# Nanobody variants against the signal recognition particle 19 kDa protein

Our starting design was a 115-residue nanobody that sat against loops and a helical patch of the signal recognition particle 19 kDa protein from Methanobrevibacter.

Target: MSRIVWPVYIDSTKSRKEGRKISKEFAVKTPKLSEIIRSARKLNFNPIIEENKSFPGSWYEYSGRVLIDNGDLKKNEALINISKTISSLRNK

Starting binder: QLQLVESGGGLVQAGGSMRLSCAASRNIDNYKFGWHRQAPGKQRELVAKITDGKPTYADSVKGRFTISRDNTKNTVYLQMNSLKVEDTAVYYCAAYDSGTPDLYWGQGTQVTVSS

Predicted starting complex, target first:
Amino acid sequence: MSRIVWPVYIDSTKSRKEGRKISKEFAVKTPKLSEIIRSARKLNFNPIIEENKSFPGSWYEYSGRVLIDNGDLKKNEALINISKTISSLRNK
Amino acid sequence: QLQLVESGGGLVQAGGSMRLSCAASRNIDNYKFGWHRQAPGKQRELVAKITDGKPTYADSVKGRFTISRDNTKNTVYLQMNSLKVEDTAVYYCAAYDSGTPDLYWGQGTQVTVSS
Repeated sequence: MSRIVWPVYIDSTKSRKEGRKISKEFAVKTPKLSEIIRSARKLNFNPIIEENKSFPGSWYEYSGRVLIDNGDLKKNEALINISKTISSLRNK
Repeated sequence: QLQLVESGGGLVQAGGSMRLSCAASRNIDNYKFGWHRQAPGKQRELVAKITDGKPTYADSVKGRFTISRDNTKNTVYLQMNSLKVEDTAVYYCAAYDSGTPDLYWGQGTQVTVSS
């Protein structure tokens, strides 16, 4: 039902070993938690922010995470859509 | 759940020293710790972390700051030497439980370095 989105999943500055889940060409540089939640809202993913969670491999970066309901979309598609929406918001 | 209380901040002259303490409300054996700071108008940044007794530091504080922990007192320390005006910030202790994966923060302690 709910899906976890860590900022590292869509971060072009991170390797797949470090946690990136989409190809670098679809990712964005250093995504902020606020950008992820704003983008998930625009996509109607009904996001829930969890500020006090941190990704295990980089806990000291205190990334937080966002829970989403992406319906019938595959997780990879939802991540790419969030990343593209962040890119769009940054270019305005 | 886990509560963290920072202490030891205050006013200090440039070149001086200060030790911050972070007292935890329970046993700290299974937690990782970091000290962060936030200067006015800037984002919070990692200053030092300690994982399984192995410290690492931001480049800006290497050689001047030392993080340590005393598990018998449930306390983590930040020894700050050769303080600079640029070190002025609110300093926060953070603890991490990799199992949940929860991050806990203290309320912060102000450090002001005067010239």

Numbering runs sequentially along each chain, with no antibody scheme. The binder's CDR3 loop lay along target Asn52, Lys53 and Ser54 and reached Trp6 and Pro56. Beside them, the target's aromatic Trp59, Tyr60 and Tyr62 met a surface built from the CDRs and framework. All structures and binding effects here were computed and would need testing at the bench.

## D102W

Let's begin in CDR3, where tryptophan replaced binder Asp102, the salt-bridge partner of target Lys53. Incorporating D102W left predicted affinity about the same, so the start remained the running best.

Trp102 rested against target Asn52 and Lys53. That added surface may have offset the loss of the charge pair.

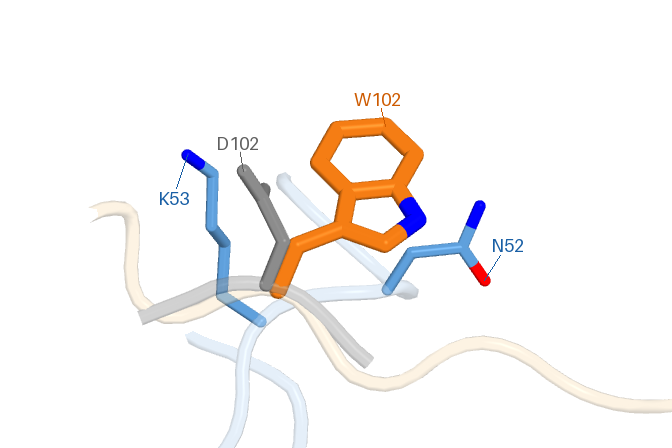
D102W beside target Asn52 and Lys53, with the old side chain gray, the new one orange and target residues blue. Each close-up shows one of several predicted models, with close polar atoms joined by dashes; a bond that most other predictions lack is treated as absent in the text.

## F33H

In CDR1, binder Phe33 only grazed target Trp59, and this variant put histidine there. Predicted binding with F33H improved, making it the running best.

His33 was just as marginal a neighbor of Trp59, so the contacts did not explain the gain.

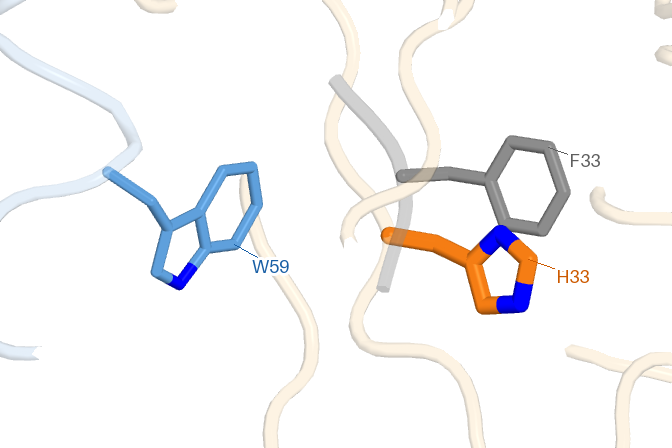
F33H near target Trp59.

## T100V

Binder Thr100 hydrogen-bonded through its backbone to target Lys53. Once valine took its place, the binder was predicted to hold the target far more loosely, and threonine stayed.

The variant could not be placed reliably on the target. Valine has nearly threonine's shape but no hydroxyl, so that group may have helped set the loop's conformation.

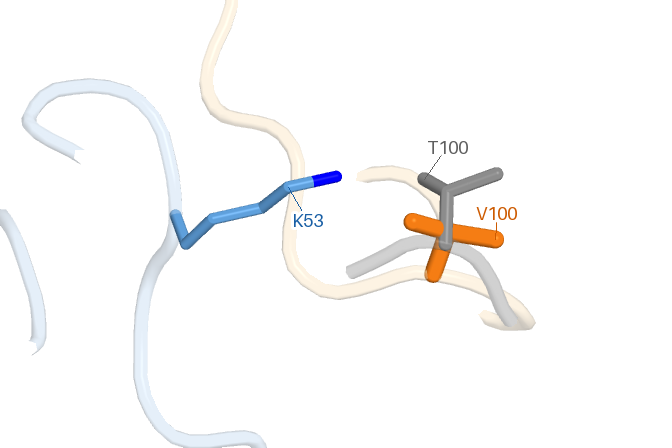
T100V laid onto the earlier design's pose, beside target Lys53.

## T100S

What about serine at the same position, next to target Lys53? With T100S, modelled binding dropped, and the substitution was set aside.

Its placement was again uncertain, though the loss was smaller than with valine. Serine keeps the hydroxyl and lacks the methyl, suggesting that both parts of threonine mattered.

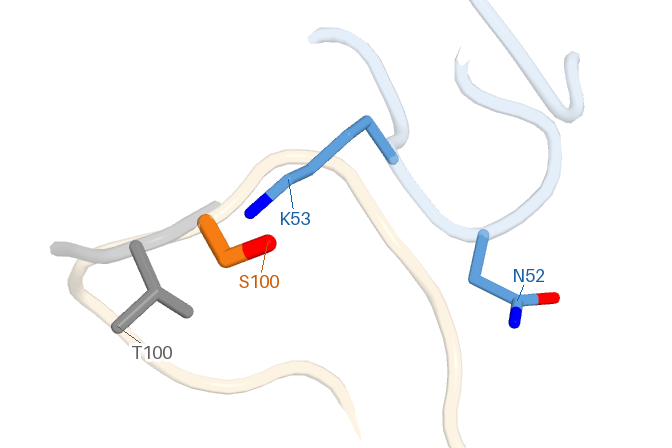
T100S laid onto the earlier design's pose, with target Asn52 and Lys53.

## L103F

Binder Leu103 shared a backbone hydrogen bond with target Asn52 and lay against Ser54 and Trp59. Carrying L103F, the binder was expected to bind far less readily, so leucine remained.

No dependable bound arrangement emerged. A rigid, flat ring may have fitted poorly where the branched leucine sat.

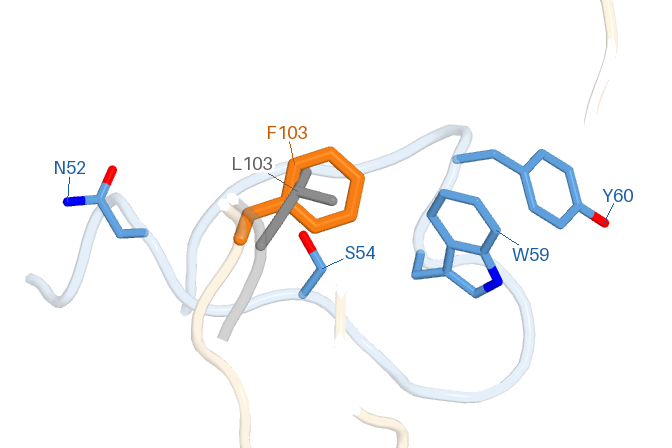
L103F laid onto the earlier design's pose, among target Asn52, Ser54, Trp59 and Tyr60.

## Y96V

Binder Tyr96, also in CDR3, hydrogen-bonded to the backbone of target Ser54 and pressed against Ser54, Pro56 and Trp59. With Y96V, the modelled complex weakened sharply, and the variant was dropped.

Its contacts could not be assigned with confidence. Valine is short and has no hydroxyl, so it probably gave up both the hydrogen bond and much of the packing.

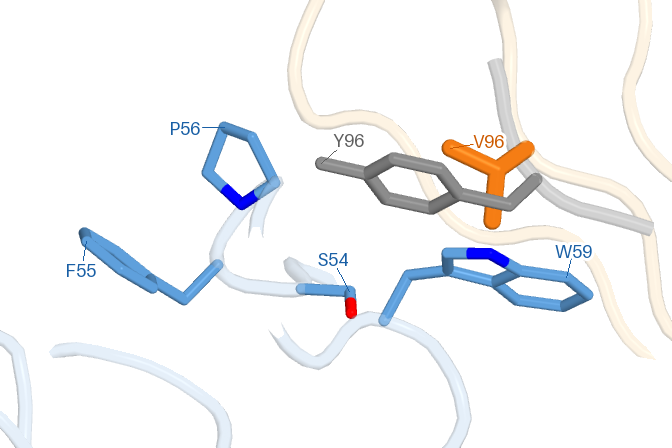
Y96V with target Ser54, Phe55, Pro56 and Trp59.

## D102N

Here binder Asp102, still paired with target Lys53, became its neutral counterpart, asparagine. Incorporating D102N boosted predicted affinity, and it joined F33H in the running best.

Asn102 stayed against Lys53, with a hydrogen bond in place of the salt bridge. Elsewhere, binder Arg44, Leu103 and Trp105 gained contact with target Tyr62. The charge was apparently dispensable, and the amide may have let the wider interface settle more closely.

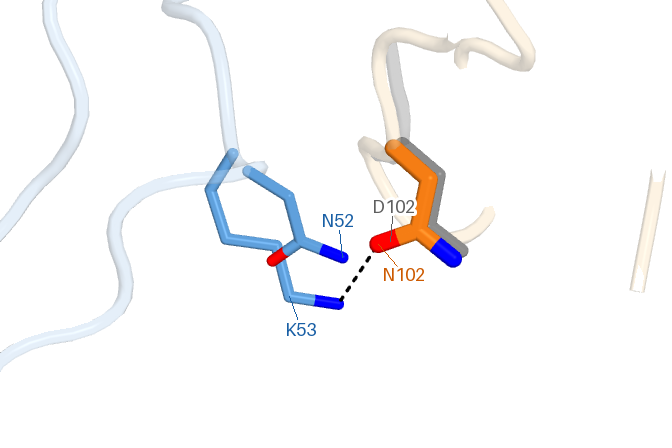
D102N beside target Asn52 and Lys53.

## K32Y

Binder Lys32 in CDR1 leaned on target Trp59, and tyrosine now took its place. Computed binding with K32Y worsened, leaving the running best unchanged.

Tyr32 still met Trp59, but binder Asn102 lost its packing against target Lys53. Accommodating the ring may have disturbed the fit farther along the interface.

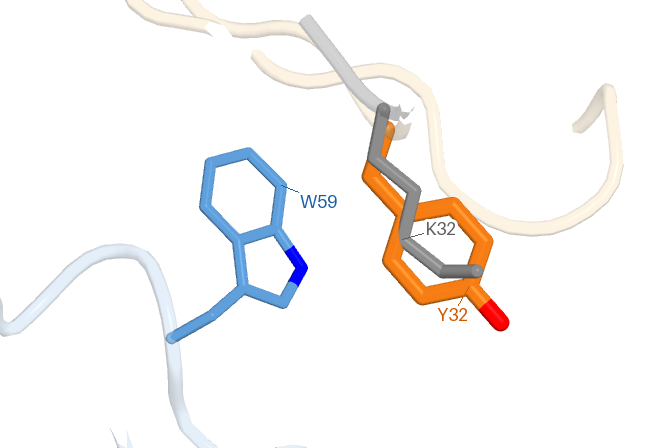
K32Y against target Trp59.

## L103K

In the running best, binder Leu103 touched target Trp59 and Tyr62 and retained its backbone bond to Asn52. With lysine there, the binder was predicted to bind far more loosely, and the substitution was discarded.

There was no trustworthy pose to inspect. Tucking a charge into this largely nonpolar spot would probably have carried a desolvation cost.

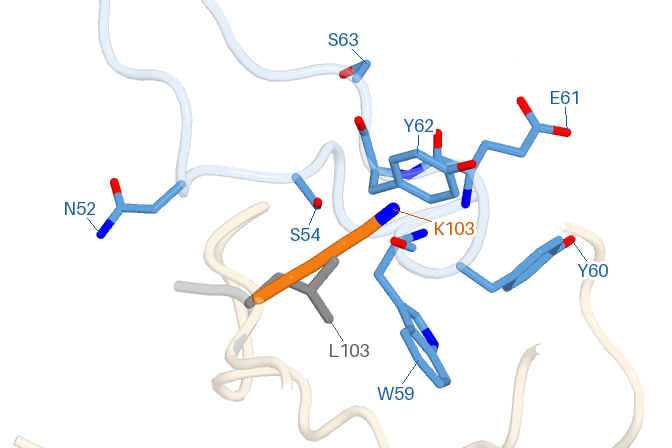
L103K laid onto the earlier design's pose, with target Asn52, Ser54 and Trp59 through Ser63.

## L103T

The next variant put the smaller threonine in place of binder Leu103, beside target Trp59 and Tyr62. Modelled binding fell steeply, and leucine was retained.

The binding geometry was unresolved. Threonine may have been too short and polar to fill the space against those rings.

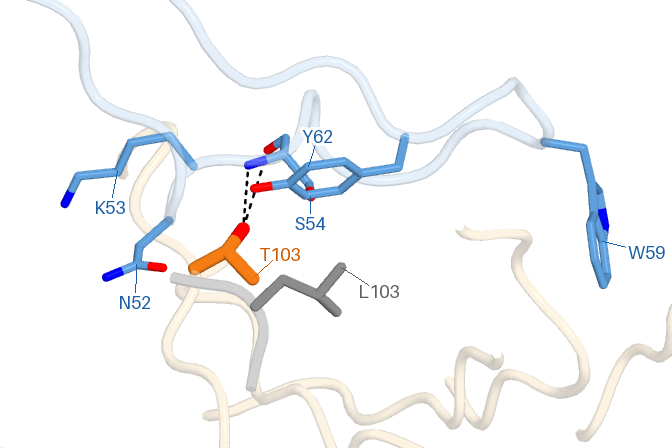
L103T among target Asn52, Lys53, Ser54, Trp59 and Tyr62.

## Y96L

Leucine then replaced binder Tyr96, which spanned target Ser54, Pro56 and Trp59. This binder was expected to engage the target far less readily and was not carried forward.

It had no reliable position on the target. Leucine reaches farther than valine, but extra hydrophobic length seemed no substitute for a ring bearing a hydroxyl.

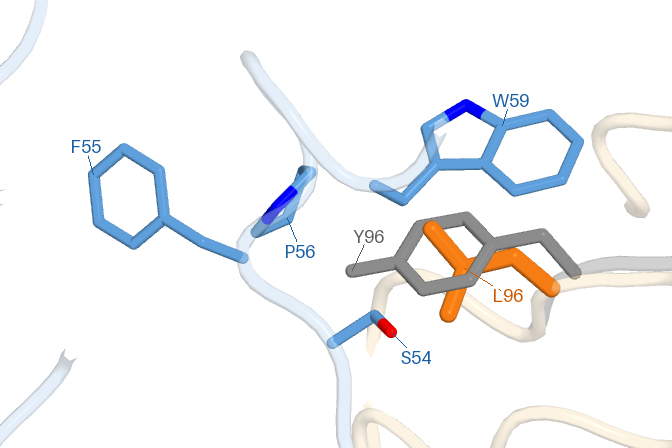
Y96L with target Ser54, Phe55, Pro56 and Trp59.

## Y96T

Threonine offered a different hydroxyl where binder Tyr96 bonded to the backbone of target Ser54. Owing to Y96T, the computed complex weakened greatly, and tyrosine stayed.

The pose was again uncertain. A hydroxyl so close to the binder's main chain probably could not reach the same partner.

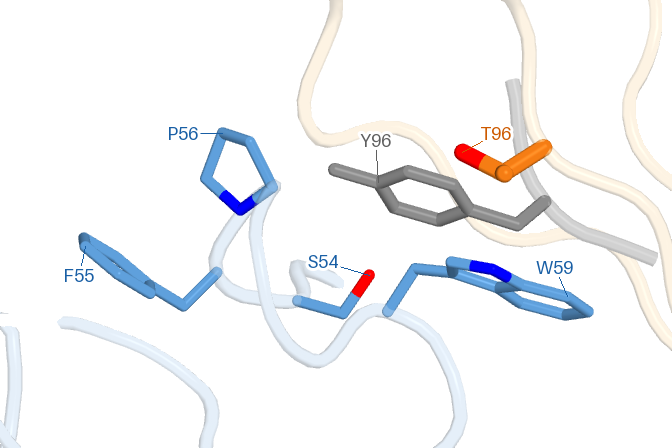
Y96T with target Ser54, Phe55, Pro56 and Trp59.

## L103W

This variant set tryptophan beside target Trp59 and Tyr62, the aromatic neighbors of binder Leu103. Incorporating L103W cut predicted affinity severely, so the running best stood.

No credible complex was obtained. With aromatic, charged and small polar replacements all faring badly, the site appeared to need leucine's size and shape as well as its hydrophobicity.

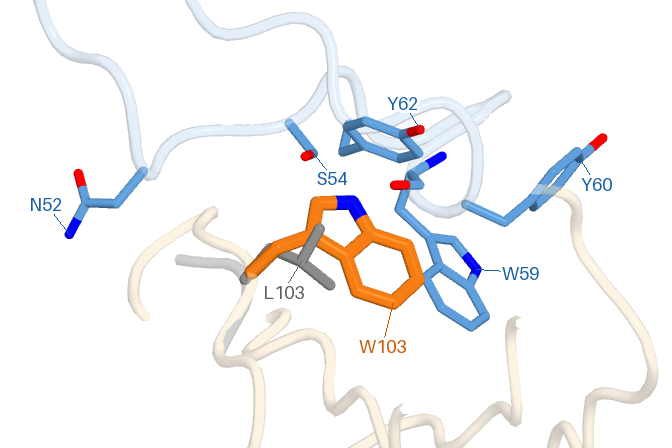
L103W laid onto the earlier design's pose, among target Asn52, Ser54, Trp59, Tyr60 and Tyr62.

## K32E

Now consider reversing the charge of binder Lys32, which lay against target Trp59. Predicted binding with K32E worsened, and lysine was kept.

Glu32 touched Trp59 and even hydrogen-bonded to it. However, binder Arg44 and Leu103 lost their packing against target Tyr62, as did binder Lys49 against Trp59. As with tyrosine here, the cost seemed to arise elsewhere, which is why a new bond should be judged alongside the whole interface.

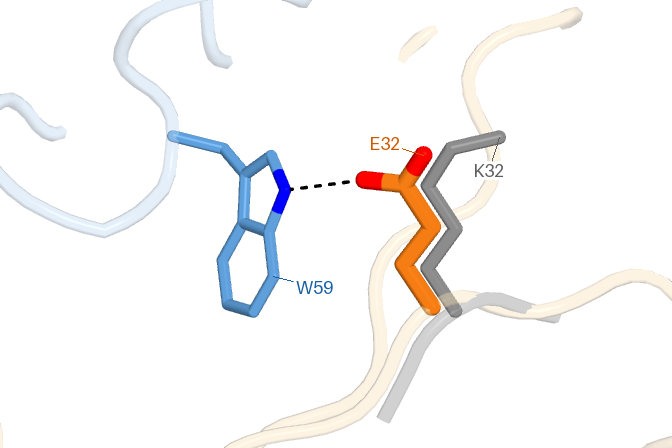
K32E against target Trp59.

## P101H

Binder Pro101 contacted target Trp6 and Lys53 and shared a backbone hydrogen bond with Ser54. Once histidine was introduced, the binder was predicted to bind more tightly, and P101H joined F33H and D102N in the running best.

His101 preserved the Trp6 contact and the backbone bond, traded packing against Lys53 for Pro56, and hydrogen-bonded to target Arg65. Binder His36 also gained packing against target Tyr60 and Tyr62. The polar ring plausibly helped by reaching a partner that proline's side chain could not bond with.

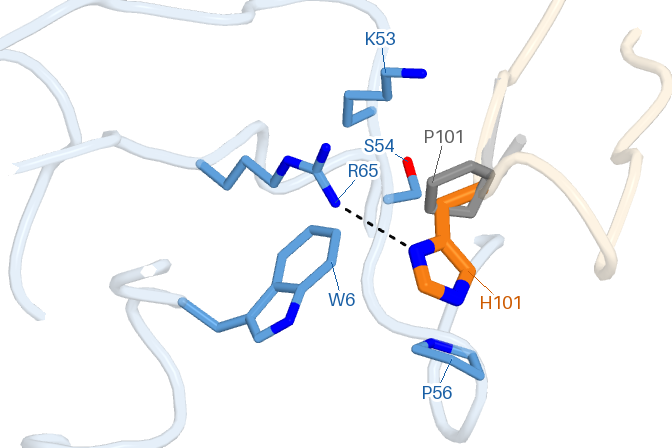
P101H among target Trp6, Lys53, Ser54, Pro56 and Arg65.

## Y96V with Asn102 and His101

Valine was tried again in this altered CDR3, where binder Tyr96 still met target Ser54, Pro56 and Trp59. Modelled binding dropped far below the running best, which kept its tyrosine.

As before, the variant could not be positioned with confidence. The nearby substitutions had apparently not made Tyr96 dispensable.

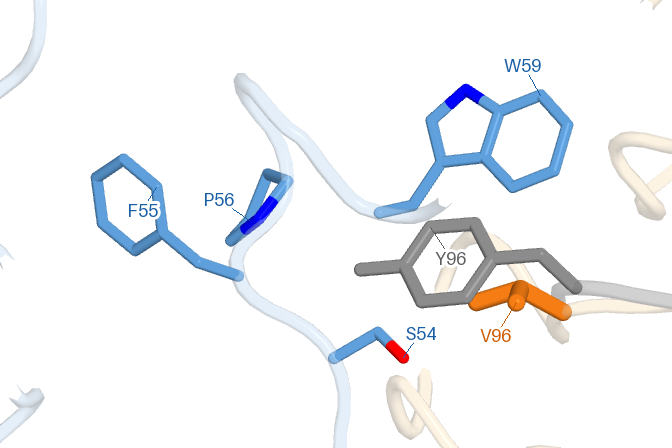
Y96V in the updated binder, with target Ser54, Phe55, Pro56 and Trp59.

## H33F

Binder His33, at the fringe of target Trp59, was returned to phenylalanine. The binder was now expected to bind less readily, so histidine stayed.

Phe33 made the same glancing contact. The result agreed with the earlier comparison, again without an explanation at the interface.

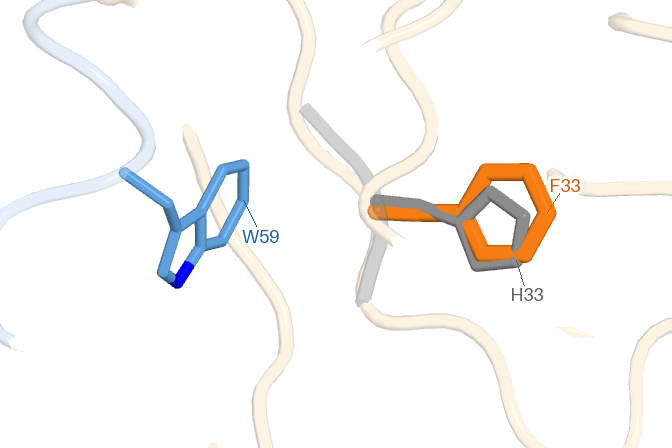
H33F near target Trp59.

## H33W

A larger ring, tryptophan, then replaced binder His33 where it brushed target Trp59. With H33W, the predicted complex weakened, and the variant was set aside.

Even Trp33 scarcely reached Trp59. Perhaps the smaller, more polar histidine better suited the binder's own structure, though the contacts could not establish that.

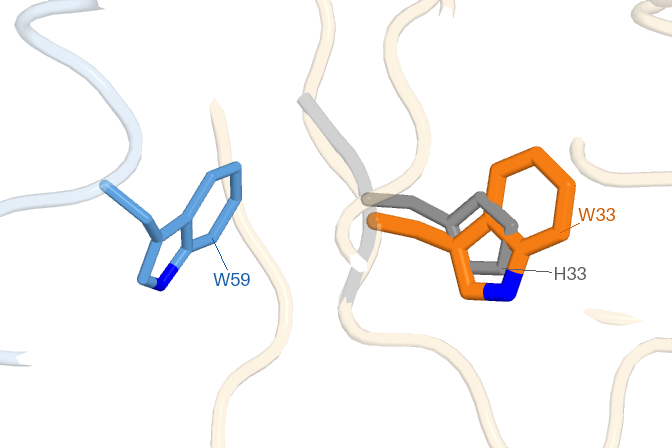
H33W near target Trp59.

## T51E

In CDR2, binder Thr51 only skimmed target Trp59, and this variant made it glutamate. Incorporating T51E raised predicted affinity, giving a new running best.

Glu51 both lay against Trp59 and hydrogen-bonded to it. The longer side chain probably closed the gap, and its carboxylate was a suitable acceptor for the indole NH.

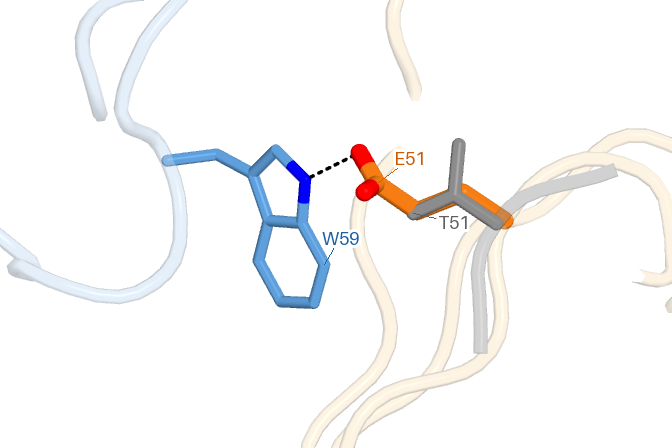
T51E against target Trp59.

## F33H, T51E, P101H and D102N together

The best design overall carried these four substitutions. It was predicted to bind far better than the start, and its interface was modelled with confidence.

Final binder: QLQLVESGGGLVQAGGSMRLSCAASRNIDNYKHGWHRQAPGKQRELVAKIEDGKPTYADSVKGRFTISRDNTKNTVYLQMNSLKVEDTAVYYCAAYDSGTHNLYWGQGTQVTVSS

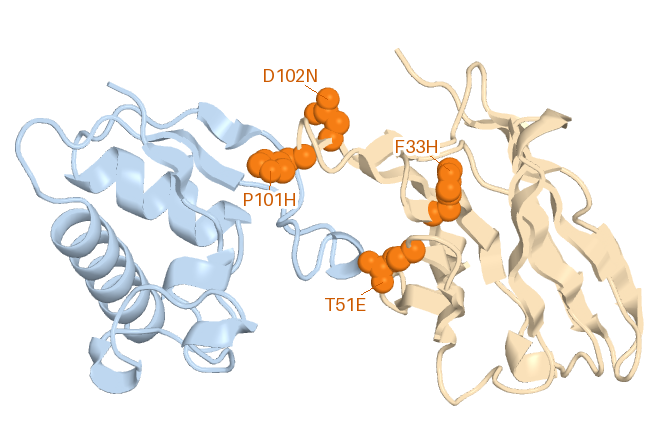
The final complex, with the target pale blue, the binder pale orange and the side chains of F33H, T51E, P101H and D102N as orange spheres.

So what did this target want? The predictions favored a CDR3 whose backbone bonded along target Asn52 to Ser54, anchored by binder Tyr96 and Leu103 and supported by Thr100. They preferred a polar ring, histidine, at binder position 101, within reach of target Arg65, and a neutral amide at 102, beside target Lys53.

Around target Trp59, they favored binder Lys32 and a long hydrogen-bond acceptor at 51, with histidine at 33 for reasons that remained unclear. Binder His36, Arg44, Leu46, Lys49 and Trp105 covered the target's aromatic patch but were never varied.

Above all, the predictions argued against shortening binder Tyr96, changing the size or polarity of Leu103, or removing the hydroxyl of Thr100. They also disfavored serine at 100, larger rings at 33, and tyrosine or glutamate at 32, where the local contact survived while packing elsewhere was lost.